Substitutions in a minibinder against an ArsR/SmtB family transcription factor

The binder covers a helical face and the neighbouring strands and loops of a metalloregulator ArsR/SmtB family transcription factor from Micrococcales. This surface mixes arginines and uncharged polar residues with small hydrophobic patches.

Target sequence: MREDLEPAAELFKVLSSASRLRLLRELERERSTVGSLAERTGLSQPLVSQHLRTLRSAGLVAVERIGREAHYSVADTHVTRIVDDAVRHALEG

Starting binder, 86 residues: SELIEIVSSFREKYEKSGDYDLEATFELKGKKAEIWADDGDFYVSYDDQLLWFVPLEGNTYKATNANTNESYEMTPENDLFDELIQ

Backbone model:
Amino acid sequence: MREDLEPAAELFKVLSSASRLRLLRELERERSTVGSLAERTGLSQPLVSQHLRTLRSAGLVAVERIGREAHYSVADTHVTRIVDDAVRHALEG
Amino acid sequence: SELIEIVSSFREKYEKSGDYDLEATFELKGKKAEIWADDGDFYVSYDDQLLWFVPLEGNTYKATNANTNESYEMTPENDLFDELIQ
């Protein structure tokens, strides 16, 4: 069977946003709500919510309801390593 | 307002189901839109604009257009759609 690279290509499309990378980095630090992420990133709350939908659809974040609150966390630690390596590489100069 | 009736209808389904993945598409004034819930609020993507609905009493909402940063208190009875959408 040929190696199928389409899933990896889709992953990189999801990761090709500085805003989504920023959100993943914040979620690595701690589980967060939409409002908390908006405060910490300076992104509008609707935009954060839209990005989180994209990340969740891709399997990169998970959500847990606590009362009426939605708490997001990283779902895939392999992806956090990829992001870490990419950021480190981009800063080498 | 047809938009507020749609948001309220979605909210009822969301609260009844408890499904955090509940999303819907709909058509409004000839254009397709999406609606979803997050952290107790409701969001609509319409005509390349992002709308944020914070529930108030009853079927009243603080509606914000994230693209303009303008907010309106909307109910099924007041028609502030043209003010909200730009």

All structures and outcomes here are computational predictions about the interface, and none is measured. Each variant is compared with its parent, the best design so far. Residues belong to the binder unless marked as the target's.

Problem. Loop residue A66 rests against target P46. Label A66G as a predicted gain, loss or neutral change in binding.

Solution. Gain, and the variant becomes the parent. G66 only grazes target S44 and P46. Glycine may let the loop settle more comfortably, but the contacts do not explain the improvement.

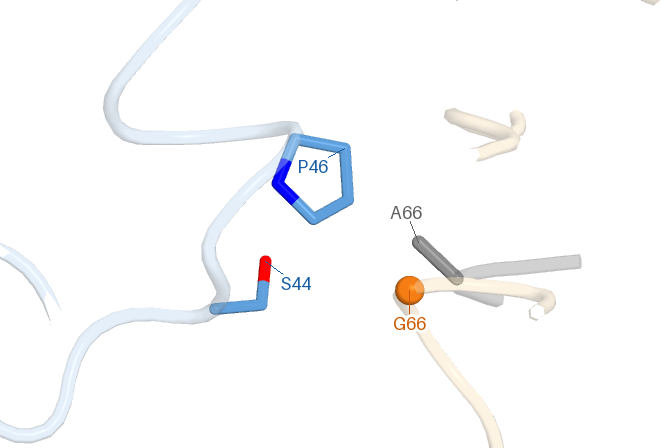
A66G beside target S44 and P46, with the old side chain in gray, the new in orange and target residues in blue. These views use one predicted model apiece and draw its polar contacts as dashes; the description keeps to bonds found in a majority of the models.

Problem. Loop residue D39 hydrogen-bonds to the backbone of target A70. True or false: D39E strengthens predicted binding.

Solution. True, and E39 is carried forward. It keeps that bond, lies against target E69 and A70, and adds a backbone hydrogen bond with target R68. Its extra methylene probably improves the reach, outweighing losses elsewhere: Y20's backbone bond with target R65 and D38's contacts with target V34 and S49.

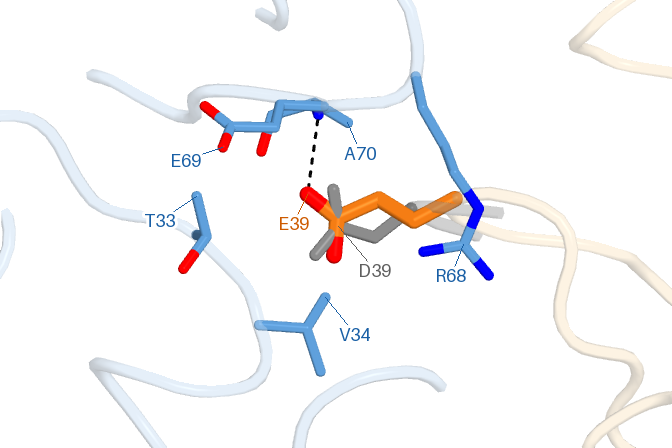
D39E near target R68, E69 and A70.

Problem. W52, on strand 4, lies against target Q45 and P46. My colleague expects W52H to bind more poorly than the parent. Does the prediction agree?

Solution. Yes, so W52 stays. Histidine touches the same residues, but its smaller, more polar ring probably covers them less well.

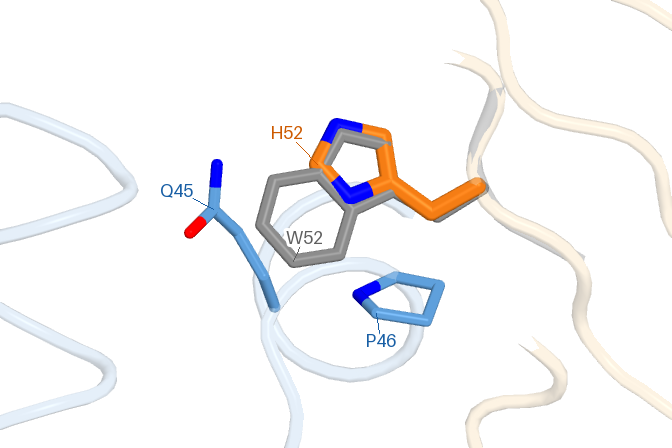
W52H beside target Q45 and P46.

Problem. E39 holds target R68, E69 and A70, D41 forms a salt bridge with target R68, and W52 and G66 sit by target P46. Do E39W, D41Q, W52Y and G66Y together give better predicted affinity?

Solution. No, far poorer, and the parent stands. The variant cannot be placed reliably on the target. Lost acids and added bulk are plausible causes, but no single substitution can be blamed.

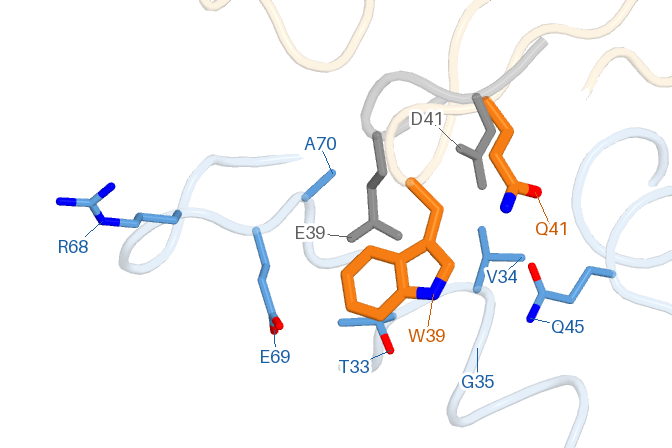
E39W and D41Q near target Q45, R68, E69 and A70.

Problem. E23 and E34 form salt bridges with target R53, E39 bonds to target A70, and L50 touches target P46, L47 and Q50. How do E23Y, E34R, E39K and L50I together affect the computed favourability of binding?

Solution. It falls sharply, with no dependable binding position, and the set is discarded. Removing acids and adding positive charges probably suits this arginine-rich surface badly.

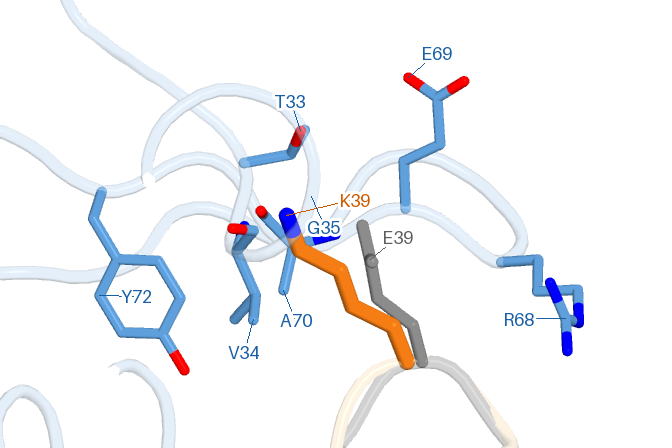
E39K near target R68, E69 and A70, with the variant laid onto the earlier design's pose.

Problem. W36 hydrogen-bonds to target S49 and covers target Q50 and R53, and E39 bonds to target A70. G40 and L51 just brush target R68 and P46, respectively. Rate the predicted effect of W36F, E39D, G40D and L51V together.

Solution. Very harmful, most likely, and none is kept. The arrangement of the complex is uncertain. Phenylalanine lacks tryptophan's hydrogen-bond donor and E39D undoes an earlier gain, though their separate effects are unknown here.

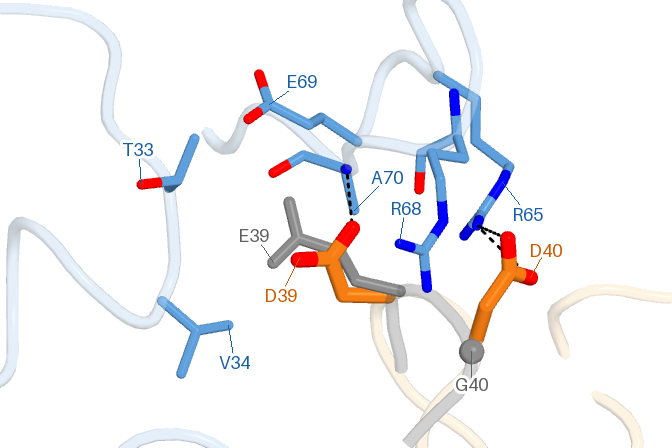
E39D and G40D near target R65, R68 and A70.

Problem. D38, on strand 2, touches and hydrogen-bonds to target Y72, while loop residue G40 brushes target R68. K32 and N59 make no lasting target contact. Is the K32S, D38E, G40D, N59E variant a predicted gain, loss or neutral change?

Solution. Gain, and all four enter the parent. E38 keeps its hold on target Y72, touches target V34 and hydrogen-bonds to target S49. D40 forms a salt bridge with target R68, while Y43 loses some packing against target Q45. S32 and E59 stay out of contact. Longer reach and added negative charge plausibly help, but the credit belongs to the set.

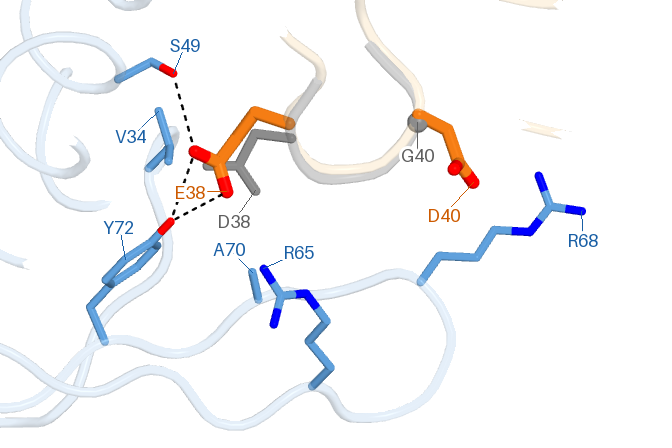
D38E and G40D among target V34, S49, R68 and Y72.

Problem. Y43, on strand 3, hydrogen-bonds to target Q45 and lies against target P46 and S49. True or false: Y43L strengthens predicted binding.

Solution. False; it weakens, and Y43 stays. Leucine retains only the contact with target P46, and D21 loses a salt bridge with target R65. Y14, Y20 and E38 gain contacts, but these apparently cannot replace tyrosine's ring and hydroxyl.

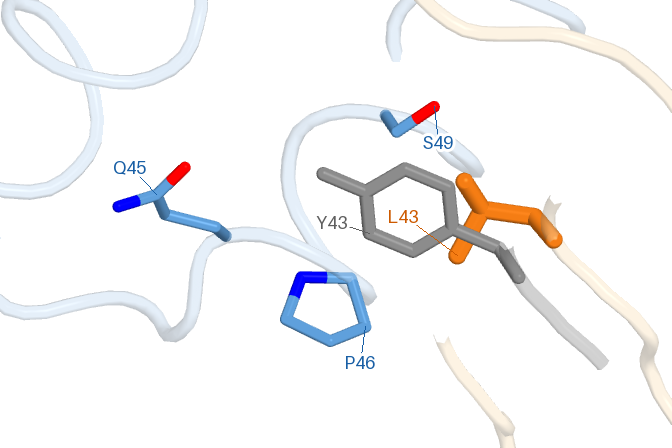
Y43L beside target Q45, P46 and S49.

Problem. E34, on strand 2, pairs with target R53. Is my colleague right to expect weaker binding from E34W?

Solution. Yes, it is predicted to be weaker, so E34 remains. Tryptophan leans on target Q50 and R53, and D21 and A37 gain backbone hydrogen bonds with that arginine. The lost charge pair seems to be worth more.

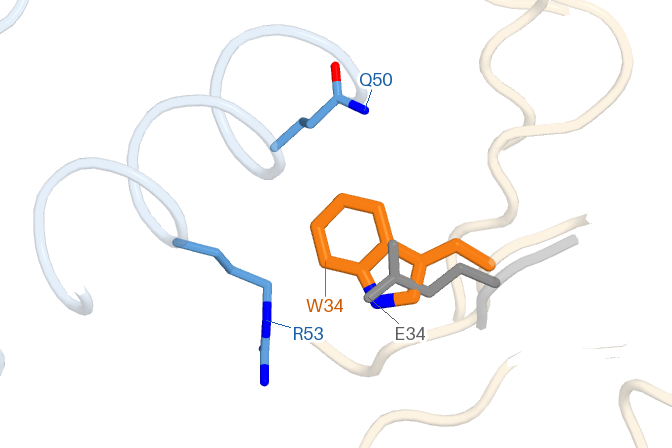
E34W beside target Q50 and R53.

Problem. Y20 touches target R65, D21 pairs with target R56 and R65, E23 pairs with target R53, and E38 bonds to target S49 and Y72. Do Y20F, D21W, E23Y and E38W together improve predicted affinity?

Solution. No, it is far poorer, and the parent is unchanged. No trustworthy complex emerges. Replacing these acids with aromatic rings rules out their salt bridges and may also crowd the interface.

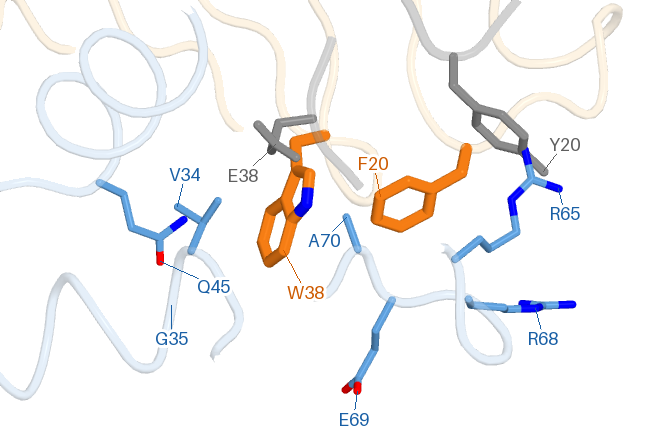
E38W and Y20F near target V34, R65 and A70.

Problem. In the current parent, E39 lies against target E69 and A70 and bonds to the latter's backbone. How does E39N affect the computed favourability of binding?

Solution. It goes down, and E39 stays. Asparagine keeps the hydrogen bond and the contact with target E69 but loses the packing against target A70, while Y20 gains contact with target R68. As with the original aspartate, a shorter side chain seems to fit less snugly; the missing charge may also matter.

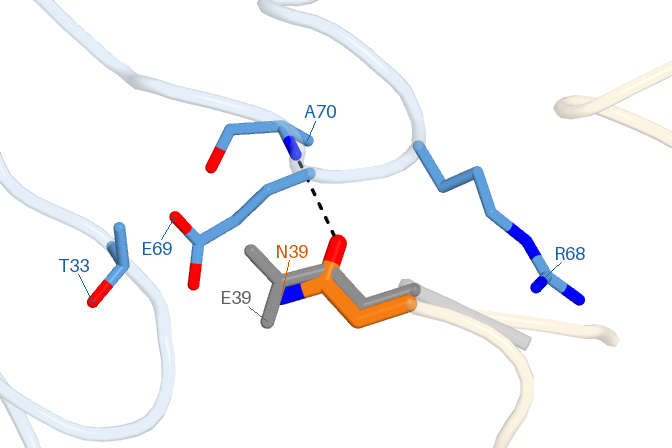
E39N near target E69 and A70.

Problem. Rate the predicted effect of E39Y, which replaces the same glutamate beside target E69 and A70.

Solution. Very harmful, most likely, so it is dropped. Tyrosine rests against target R68 and E69 but makes no bond to target A70, and E38 loses its bond to target S49. The ring probably cannot present an acceptor where the target backbone needs one.

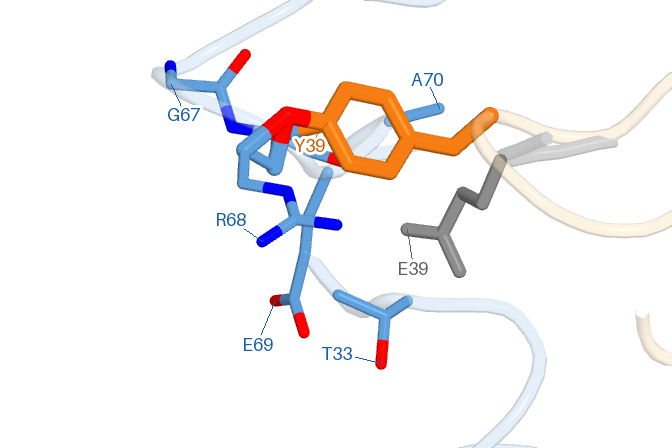
E39Y near target R68, E69 and A70.

Problem. T25 has no lasting target contact, E39 bonds to target A70, D40 pairs with target R68, and W52 covers target Q45 and P46. Label T25E, E39D, D40N and W52Y together as a predicted gain, loss or neutral change.

Solution. A large loss, and the parent stands. The variant has no reliable placement, so any explanation is tentative: it shortens residue 39, neutralizes residue 40 and shrinks the ring at 52 all at once.

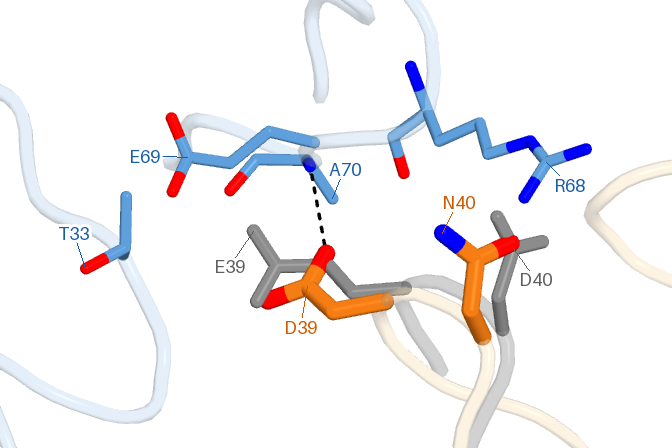
E39D and D40N near target R68, E69 and A70.

Problem. E15, in helix 1, makes no persistent contact with the target. True or false: E15L strengthens predicted binding.

Solution. False; it is essentially unchanged, and E15 is retained. Leucine also stays clear of the target, which probably explains the indifference.

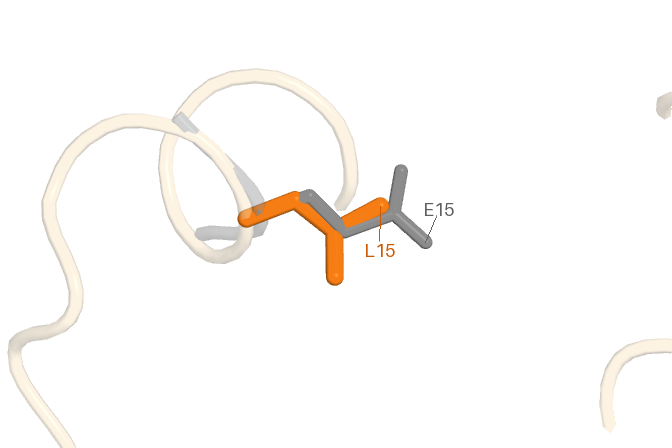
E15L, with no target residue close enough to be drawn.

Problem. L50, on strand 4, nestles against target P46, L47 and Q50. My colleague expects L50K to bind more poorly. Would you agree?

Solution. Yes, the prediction is weaker binding, and L50 stays. Lysine touches target P46 and Q50 but not L47, and E34 loses its salt bridge with target R53, although A37 and E38 gain contacts. A charged tip probably suits this hydrophobic patch less well than leucine does.

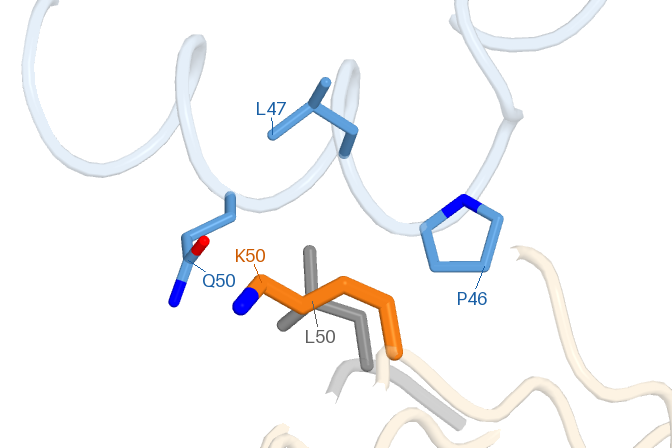
L50K beside target P46, L47 and Q50.

Problem. E39 lies against target E69 and A70, D40 pairs with target R68, S45 grazes target Q50, and E83 has no lasting target contact. Do E39D, D40G, S45T and E83L together improve predicted affinity?

Solution. No, it is far poorer, and none is kept. D39 still bonds to target A70 but no longer packs against it, G40 loses the salt bridge, and Y43 loses its bond to target Q45. Contacts at 45 and 83 are unchanged, so the loop substitutions are the likelier, though unproven, cause.

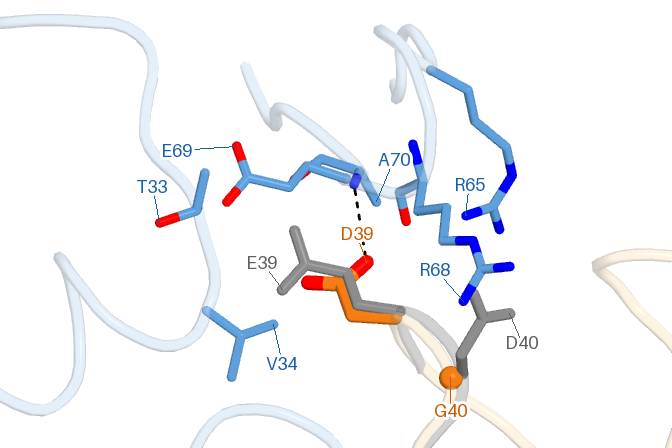
E39D and D40G near target R68, E69 and A70.

Problem. Y20 touches target R65, W36 and E38 hydrogen-bond to target S49, and Y43 bonds to target Q45. How do Y20W, W36Q, E38L and Y43W together affect the computed favourability of binding?

Solution. It drops steeply, and the parent is retained. The binding position is unresolved. Reshaping the side chains around target S49 may disrupt both packing and hydrogen bonds.

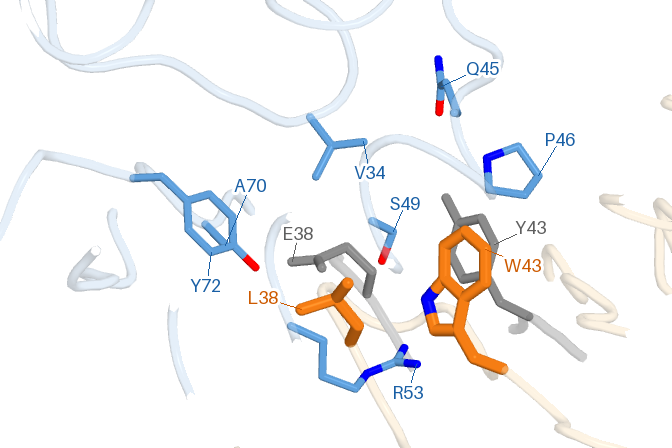
E38L and Y43W near target Q45, P46, S49 and Y72.

Problem. Rate the predicted effect of E39M, at the glutamate that touches target E69 and bonds to the backbone of target A70.

Solution. Very harmful, most likely, so E39 remains. Methionine touches only target E69, and E38 loses its bond to target S49. Methionine is about as long as glutamate, which suggests that reach is insufficient without a good hydrogen-bond acceptor.

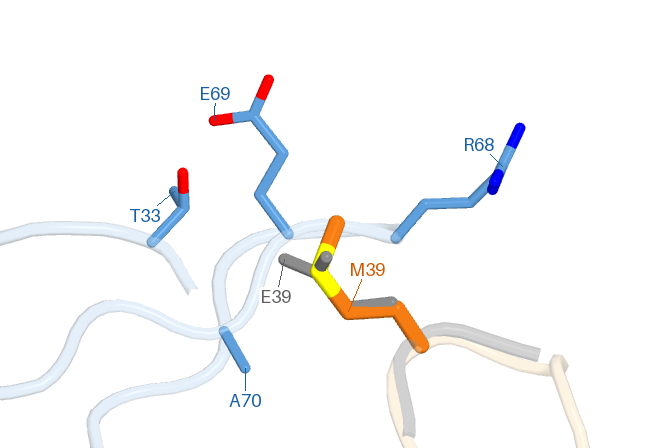
E39M near target E69 and A70.

The best design overall carries K32S, D38E, D39E, G40D, N59E and A66G. It is predicted to bind far better than the start, with a confidently modelled interface.

Final sequence: SELIEIVSSFREKYEKSGDYDLEATFELKGKSAEIWAEEDDFYVSYDDQLLWFVPLEGETYKATNGNTNESYEMTPENDLFDELIQ

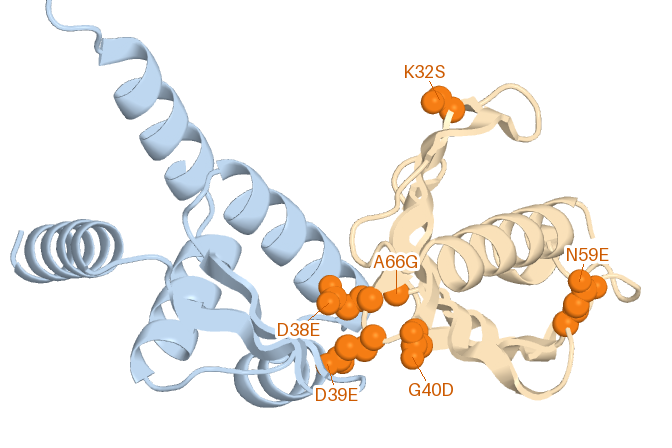
The final complex, with the target pale blue, the binder pale orange and side chains that differ from the start as orange spheres.

The predictions favor acids facing the target's arginines: D21 for target R56 and R65, E23 and E34 for target R53, and D40 for target R68. Of these, only E34 is tested alone. Position 39 does best with glutamate, which combines reach with a hydrogen bond to the backbone of target A70. Beside it, E38 bonds to target S49 and Y72, though its benefit is seen only within a set.

Along the target helix, the predictions favor large side chains: Y43 for its ring and its bond to target Q45, W52 over target Q45 and P46, and hydrophobic L50 against target P46 and L47. W36 also covers target Q50 and R53, and glycine is preferred to alanine at 66. They argue against trading interface acids for aromatic or basic residues, shrinking the rings at 43 and 52, placing lysine at 50, and making residue 39 shorter or nonpolar.